# Substitutions in a nanobody against a Paenibacillus glyoxalase-family enzyme

The surface this nanobody covers is a stretch of β-sheet, with aromatic and charged side chains lying close together, and a neighboring loop with exposed backbone. It belongs to a catechol 2,3-dioxygenase-like lactoylglutathione lyase family enzyme from Paenibacillus. All structures here are computed, so read every effect on binding as a prediction, not a measurement.

Target sequence: MNQMGSAAIVTSYIYIPVSDANRSGAWYAKHLGFQWNPELGQNIELRTTTGVWMFMRTDYPLPSAEDTARRPVFGLQVSDIQALHQSLQEQGQQVSAITEDEGGSIFVLTDPDGNQIEIWGGWPNLR

Starting nanobody: EVKLVESGGGLVQPGGSLRLSCAASGSVSSLIFMGWYRQTPGKQRDLVADISGGGIPGYGDSVKGRFTISRDNTKNTVYLQMNSLKPEDTAVYYCYGLSTDGVYYWGQGTQVTVSS

This is the structural model for those sequences.
């Protein structure tokens, strides 16, 4: 008997605050490979490479740059965290240093409006 | 598999109002957003308004405060109430639906002309 089946989650999507959907859509497509249709003006629909919908909202408050308690708005597990970090750094993007612990490698990427994104290299393949 | 049919366009004086309708049929349960884009000749389509399946609306900056999008899920229909119309609102208005698998469906378009 499967209790999840009676109330199963059908899909998921998130909202992110942005100042300009064209700028942010292009940024996410260029740096993270998200799907975004630039032929539609002010298109708010982003899709991650794994099929998660993200909707950009210009009517939500932007994250404060002065809030040091600010947390990532979402996370991405990536297959080669060192290569991604180097590529973003070479393109002048705002990235933290990579930190490592028993949970693997992680860094924080900041988008043009101050949204923080956790980038995680995945579990170190332990049992 | 989704068909969208717009209605309600026309000619109106500045300051006037129009209400557009878009009826959806077919695989409508696959849609996660519906809304309106508009296009003037030689330009790309620009977002006017959108609404999620749960009824949360969004608006383009140039229409915020003047236009209202709403949804009647029992009729699979979205409406665009356009108030305080300006000549700059003159365009072909297209209904769209966005499916969970990333496919956009478009209506045929309805002309809105705001002219003194």
């Amino acid at each position: 008997m499967n209790q999840m089946g009676s109330a199963a989650i059908v899909t998921s999507y998130i909202y992110i605050p942005v100042s300009d959907a064209n700028r942010s859509g292009a940024w996410y497509a260029k740096h993270l490979g998200f799907q975004w249709n630039p032929e539609l003006g002010q298109n708010i629909e982003l899709r991650t490479t794994t099929g998660v919908w993200m909707f950009m909202r210009t009517d939500y408050p932007l994250p404060s740059a002065e809030d040091t308690a600010r947390r990532p708005v979402f996370g991405l597990q990536v297959s080669d965290i060192q290569a991604l970090h180097q590529s973003l750094q070479e393109q002048g993007q705002q990235v933290s240093a990579i930190t490592e612990d028993e949970g693997g490698s992680i860094f924080v990427l900041t988008d043009p409006d101050g949204n923080q994104i956790e980038i995680w290299g995945g579990w170190p393949n332990l049992r | 598999e989704v068909k969208l049919v717009e209605s309600g366009g026309g000619l109106v004086q500045p300051g006037g109002s129009l209400r557009l309708s878009c009826a959806a049929s077919g695989s409508v349960s696959s849609l996660i957003f519906m809304g309106w884009y508009r296009q003037t000749p030689g330009k790309q389509r620009d977002l006017v308004a959108d609404i999620s399946g749960g009824g949360i609306p969004g608006y383009g900056d140039s229409v915020k405060g003047r236009f209202t999008i709403s949804r009647d899920n029992t009729k699979n229909t979205v409406y665009l109430q356009m108030n305080s119309l300006k000549p700059e609102d003159t365009a072909v208005y297209y209904c769209y639906g966005l499916s969970t698998d990333g496919v956009y469906y478009w209506g045929q378009g309805t002309q809105v002309t705001v002219s003194s």

Numbering runs sequentially along each chain and follows no antibody scheme. The binder's CDR1 and CDR3 meet the sheet around the target's Glu45, Trp53 and Phe55, while its framework lies along the target loop from Pro38 to Gln42. Each round alters the working design, the best one so far, and is compared with it. Substitutions are always in the binder.

## Round 1: S99P

S99P leaves the predicted hold on the target far looser. Ser99, in CDR3, only grazes the target's Trp53, and the variant cannot be placed reliably. Proline removes a backbone NH and restricts the chain, so it may distort a loop whose adjacent residues both contact Trp53.

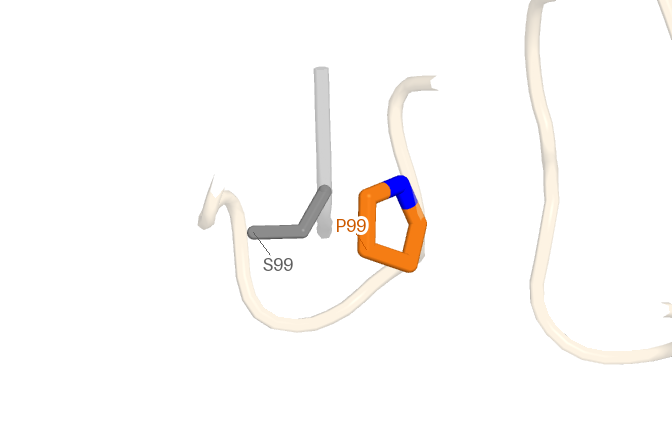
Close-up of S99P, with the old side chain gray and the new one orange; target residues, blue in these close-ups, are too distant to appear here. Throughout, dashed lines are the polar contacts of just the one model drawn; a bond that most other predictions lack is treated as absent in the text.

## Round 2: G58K

With G58K, the modelled interface is likely worse. Gly58, in CDR2, just reaches the target's Arg57, and the lysine variant has no dependable binding mode. A long, positive side chain could crowd that arginine or repel it.

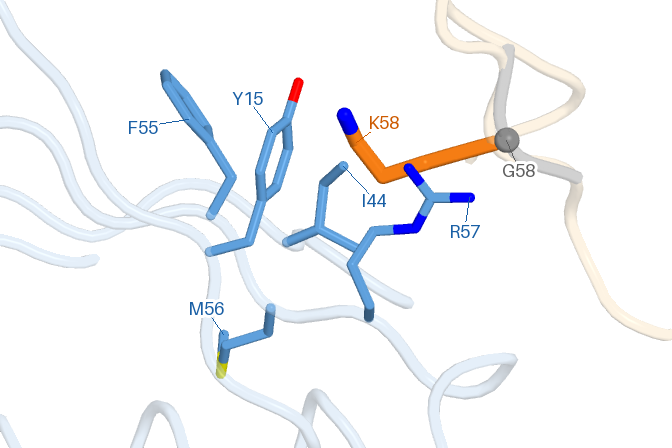
G58K with target residues Tyr15, Ile44, Phe55, Met56 and Arg57.

## Round 3: I32K + T100P + D101S + Y104R

This combination is classed as strongly affinity-reducing in the prediction. On the target, Ile32 of CDR1 had rested against Trp53 and Phe55, while Thr100 and Asp101 of CDR3 made backbone hydrogen bonds to Trp53 and Arg47, respectively. Tyr104, also in CDR3, covered Leu40 and bonded to Asn43 and Glu45. The variant's placement is uncertain. Charges on hydrophobic contacts are a plausible cost, but no substitution can be singled out.

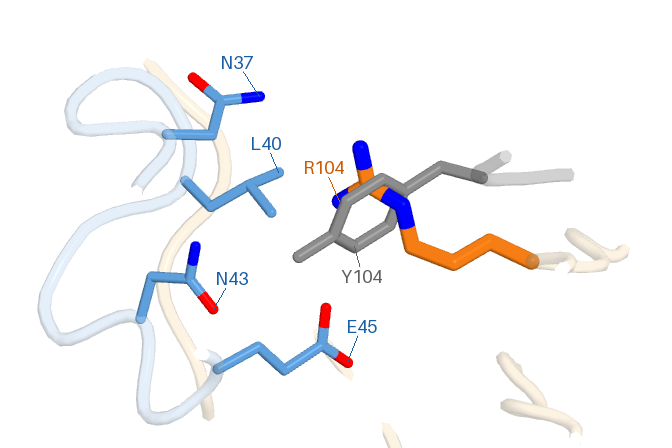
Y104R with target residues Asn37, Leu40, Asn43 and Glu45.

## Round 4: D50V

D50V is predicted to be affinity-enhancing. Asp50, in CDR2, skims the target's Ile44 and Arg57, and valine keeps only the light touch on Ile44. New contacts appear in the framework: the binder's Asp46 meets the target's Gly41 and hydrogen-bonds to Gln42, which also gains a backbone hydrogen bond with the binder's Asp61. Removing a charge beside hydrophobic Ile44 may let the binder settle closer. D50V joins the working design.

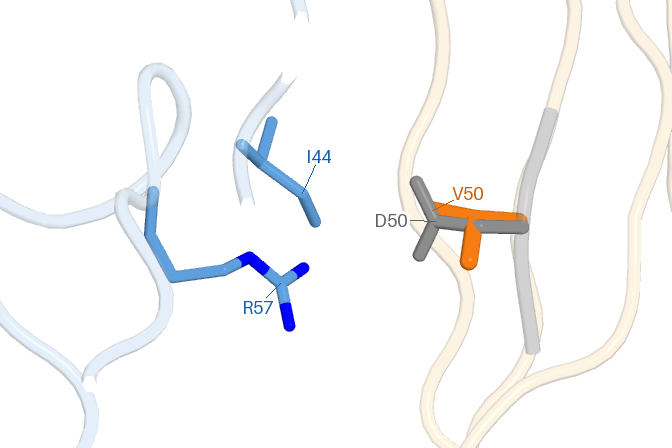
D50V with target residues Ile44 and Arg57.

## Round 5: P57L + G58A + Y96P + Y104H

The computed binding call for this set is a large loss. In CDR2, Pro57 had a backbone hydrogen bond to the target's Arg57, with Gly58 close by. In CDR3, Tyr96 and Tyr104 both bonded to the target's Glu45. The variant yields no trustworthy complex. Replacing both tyrosines could be costly, though the CDR2 changes may contribute too.

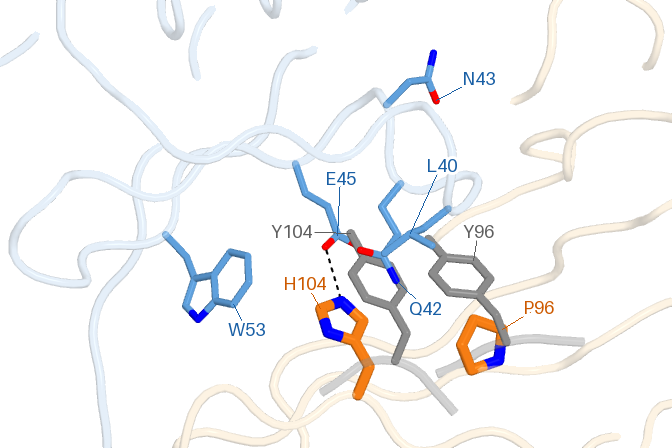
Y104H and Y96P with target residues Leu40, Gln42, Asn43, Glu45 and Trp53.

## Round 6: Y96F

Carrying Y96F, the binder is greatly impaired in predicted binding. Phenylalanine keeps the ring of Tyr96 but lacks the hydroxyl that can donate a hydrogen bond to the target's Glu45. So small a change leaves the docking unresolved, which suggests that this bond is an anchor.

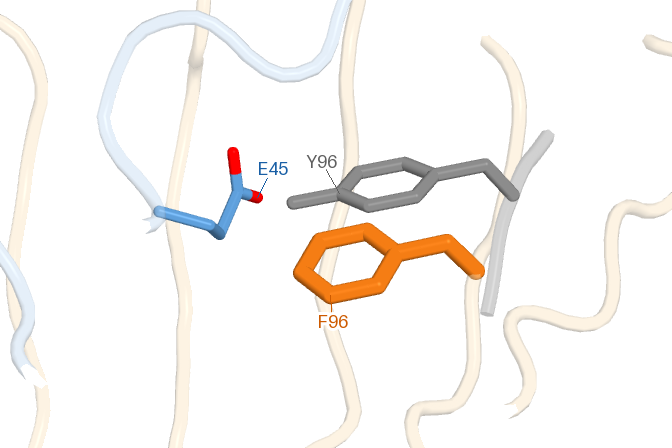
Y96F with target residue Glu45.

## Round 7: I32L

I32L leaves the predicted hold about as it was. Ile32 lies against the target's Tyr13, Trp53 and Phe55. Leucine keeps the first two and loses Phe55, and the binder's Thr100 slips away from the target's Thr11. This aromatic patch seems to tolerate a differently branched hydrophobic side chain. The working design retains Ile32.

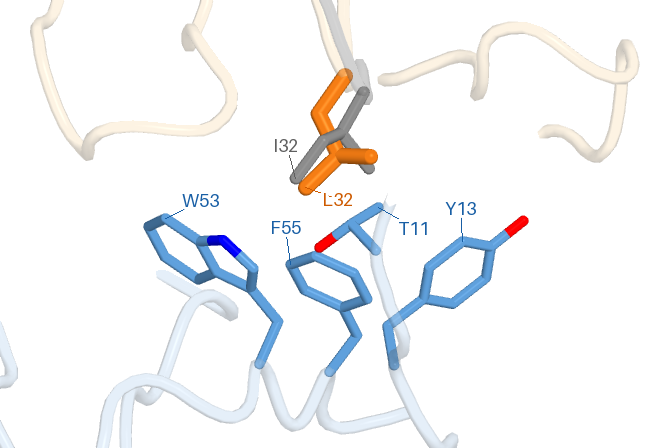
I32L with target residues Thr11, Tyr13, Trp53 and Phe55.

## Round 8: Y96P

With Y96P alone, the modelled interface is likely much worse, and no reliable arrangement emerges. Like phenylalanine, proline cannot make the side-chain hydrogen bond to the target's Glu45, and it may also disturb the strand leading into CDR3. This substitution could by itself account for the decline in round 5.

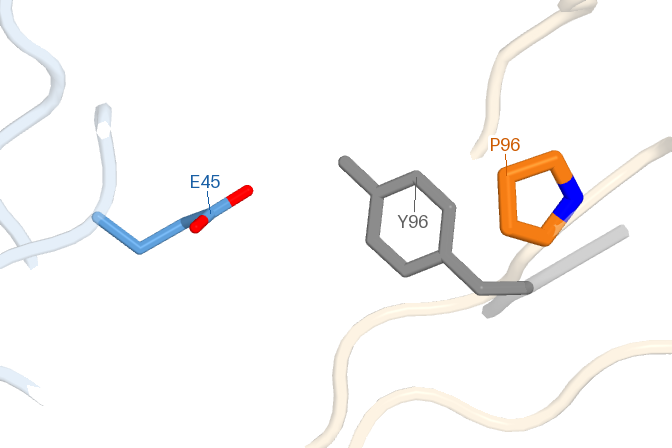
Y96P with target residue Glu45.

## Round 9: I56L + G58V + Y96Q + D101L

The prediction classes these four together as strongly affinity-reducing. Ile56, in CDR2, had brushed the target's Tyr15, Arg57 and Tyr60, and Gly58 also lay near Arg57. Tyr96 bonded to the target's Glu45, and the backbone of Asp101 to its Arg47. Where the variant sits is unclear. Glutamine can donate hydrogen bonds but may lack tyrosine's reach, although its effect is not isolated here.

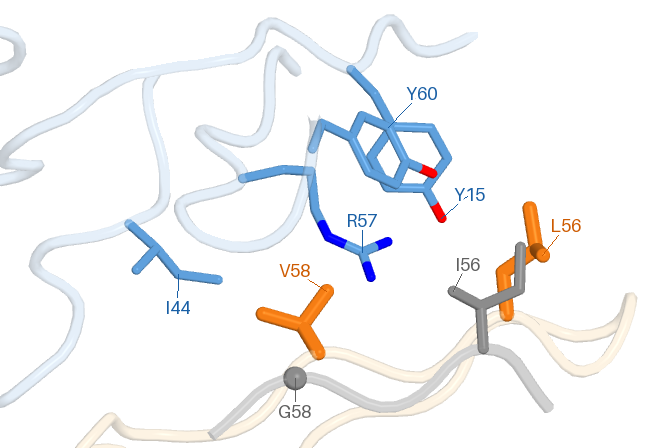
I56L and G58V with target residues Tyr15, Ile44, Arg57 and Tyr60.

## Round 10: F33R

F33R is expected to be sharply affinity-reducing. Phe33, in CDR1, leans on the target's Phe55, whereas the arginine variant finds no convincing fit. Burying a charge against that ring is probably unfavorable, even with the target's Glu45 nearby.

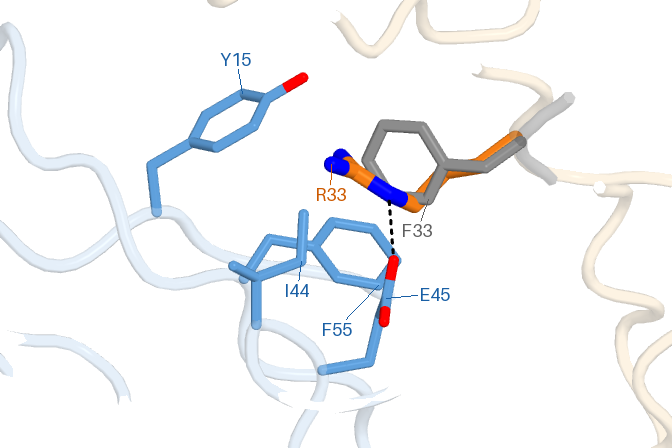
F33R with target residues Tyr15, Ile44, Glu45 and Phe55.

## Round 11: Y104V

The predicted call for Y104V is a large loss. Tyr104 sets its ring against the target's Leu40 and hydrogen-bonds to Asn43 and Glu45. Valine is short and has no polar tip, so it probably cannot fill either role, and the modelled complex becomes unreliable.

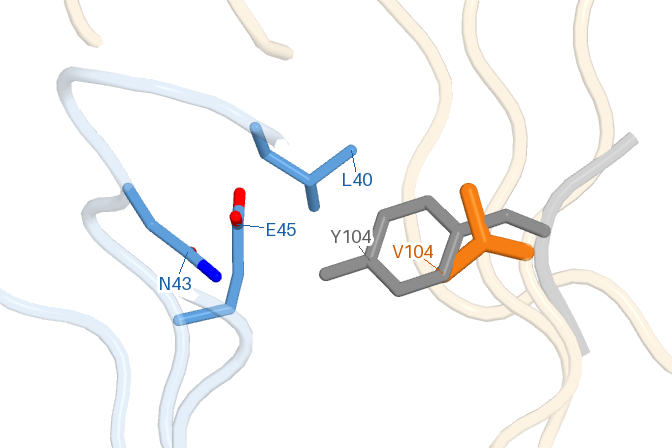
Y104V with target residues Leu40, Asn43 and Glu45.

## Round 12: F33L

Carrying F33L, the binder is improved in predicted binding. Leucine preserves the contact with the target's Phe55, and the binder's Val50 now sits firmly against the target's Ile44. Together with F33R, this suggests that position 33 needs a nonpolar side chain, and that a smaller one lets the surfaces close up. F33L is carried forward.

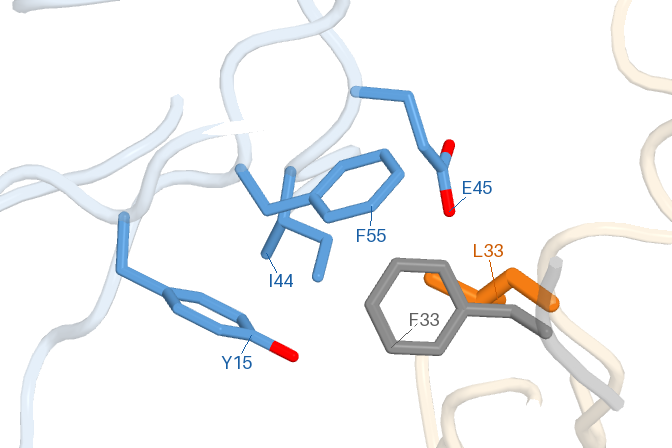
F33L with target residues Tyr15, Ile44, Glu45 and Phe55.

## Round 13: I32M + S52V + I56N + T100S

These substitutions leave the predicted hold tighter. Met32 keeps the target's Trp53 and Phe55 but gives up Tyr13. In CDR2, Ser52 hardly reached the target's Tyr15, whereas Val52 nestles against Tyr15 and Phe55 and makes a backbone hydrogen bond with Tyr15. Asn56 trades isoleucine's contact with Tyr15 for a backbone bond to the target's Arg57.

In CDR3, Ser100 keeps the backbone bond to the target's Trp53 and touches Thr11, while both it and the binder's Asp101 lose their bonds to Arg47. Better coverage of the aromatic patch may outweigh those losses, but the credit belongs to the set. All four enter the working design.

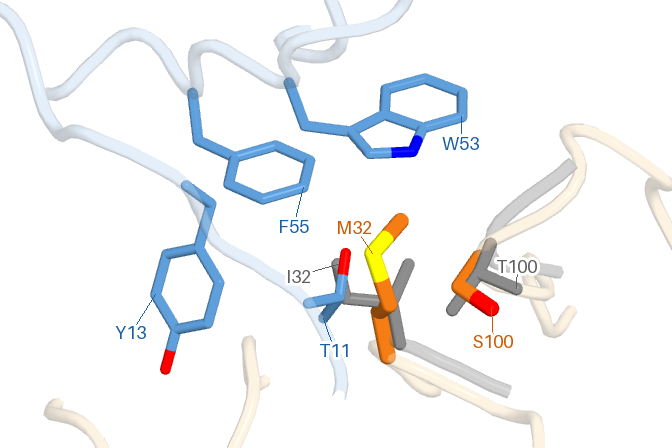
I32M and T100S with target residues Thr11, Tyr13, Trp53 and Phe55.

## Round 14: M32I + V52F + G53E + G55V

With this set, the modelled interface is likely far worse. Met32 and Val52 had covered the target's Trp53, Phe55 and Tyr15, while the CDR2 glycines at 53 and 55 grazed its Tyr13 and Tyr15, respectively. The variant has no well-defined position. Isoleucine served at 32 earlier, so crowding from three larger CDR2 residues is the likelier, though unproven, explanation.

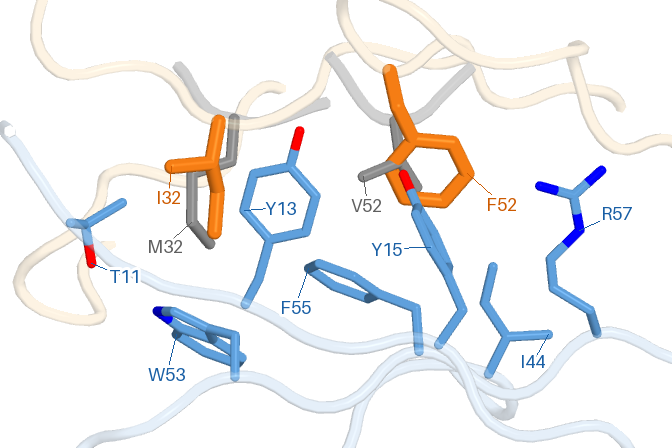
V52F and M32I with target residues Thr11, Tyr13, Tyr15, Ile44, Trp53, Phe55 and Arg57.

## Round 15: P57A + L98Y + S99H + Y104Q

This group is classed as strongly affinity-reducing by prediction. Pro57 had its backbone bond to the target's Arg57. In CDR3, Leu98 fitted against the target's Glu45 and Trp53, Ser99 skirted Trp53, and Tyr104 both touched and bonded to Glu45. No dependable complex results. Added bulk at 98 and 99 and the lost tyrosine are possible causes that this round cannot separate.

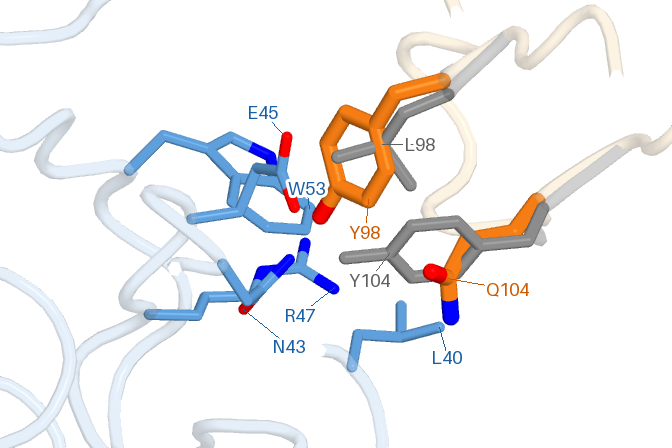
L98Y and Y104Q, laid onto the earlier design's pose, with target residues Leu40, Asn43, Glu45, Arg47 and Trp53.

## Round 16: M32K + L33F + P57A + S100P

The combination is expected to be heavily affinity-reducing. Met32 and Leu33 together had covered the target's Trp53, Phe55 and Glu45, and Pro57 and Ser100 made backbone bonds to its Arg57 and Trp53. The variant cannot be docked with confidence. Lysine at 32 and proline at 100 also appeared together in round 3, which casts suspicion on them without isolating either.

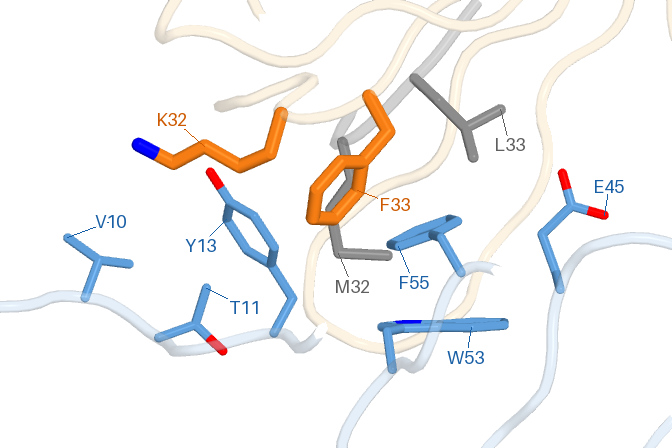
L33F and M32K with target residues Val10, Thr11, Tyr13, Glu45, Trp53 and Phe55.

## Round 17: P57V

The computed call for P57V is a loss. Valine keeps the backbone bond to the target's Arg57, and the binder's Asn56 gains contacts with the target's Tyr15, Arg57 and Tyr60. However, the binder's Asp46 lets go of Gly41 and Gln42, and its Val50 draws back from Ile44. Proline may shape CDR2 so that these more distant contacts can form, and it stays.

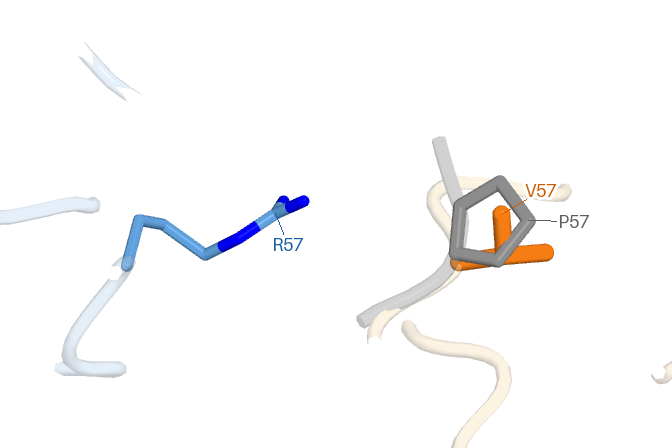
P57V with target residue Arg57.

## The resulting design

The best design overall comes from round 13 and carries I32M + F33L + D50V + S52V + I56N + T100S. It has a confidently modelled interface and is predicted to bind far better than the starting nanobody.

Final sequence: EVKLVESGGGLVQPGGSLRLSCAASGSVSSLMLMGWYRQTPGKQRDLVAVIVGGGNPGYGDSVKGRFTISRDNTKNTVYLQMNSLKPEDTAVYYCYGLSSDGVYYWGQGTQVTVSS

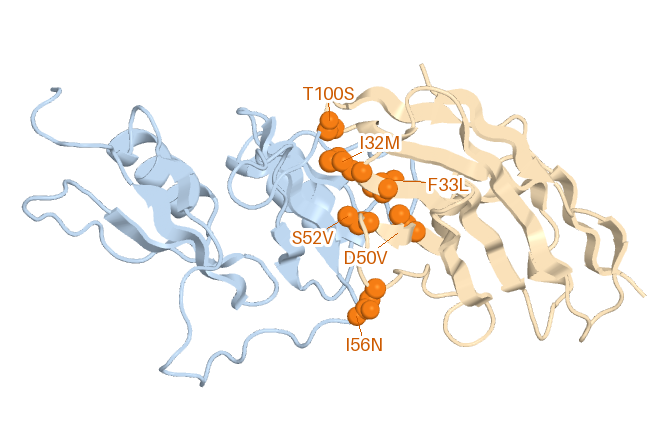
The whole final complex, with the target pale blue, the binder pale orange and the side chains that differ from the start as orange spheres.

## What this target wants from a binder

The predictions favor tyrosines at binder positions 96 and 104, both hydrogen-bonded to the target's Glu45. They favor moderately sized nonpolar side chains at binder positions 32, 33, 50, 52 and 98, covering the target's Tyr15, Ile44, Trp53 and Phe55, although the evidence for 52 and 98 comes only from contacts and combined substitutions.

The favored designs also keep Pro57 and Gly58 beside the target's Arg57, and a backbone bond from position 100 to its Trp53. Their framework stays against the target loop, with binder residues 44 to 47 running along it and Tyr37 and Trp106 against its Leu40.

The predictions argue against replacing either anchoring tyrosine, putting proline at 99, or placing a long, positive side chain at 33 or 58. They also disfavor gaining local CDR2 contacts at the expense of the grip on the target's Gly41, Gln42 and Ile44.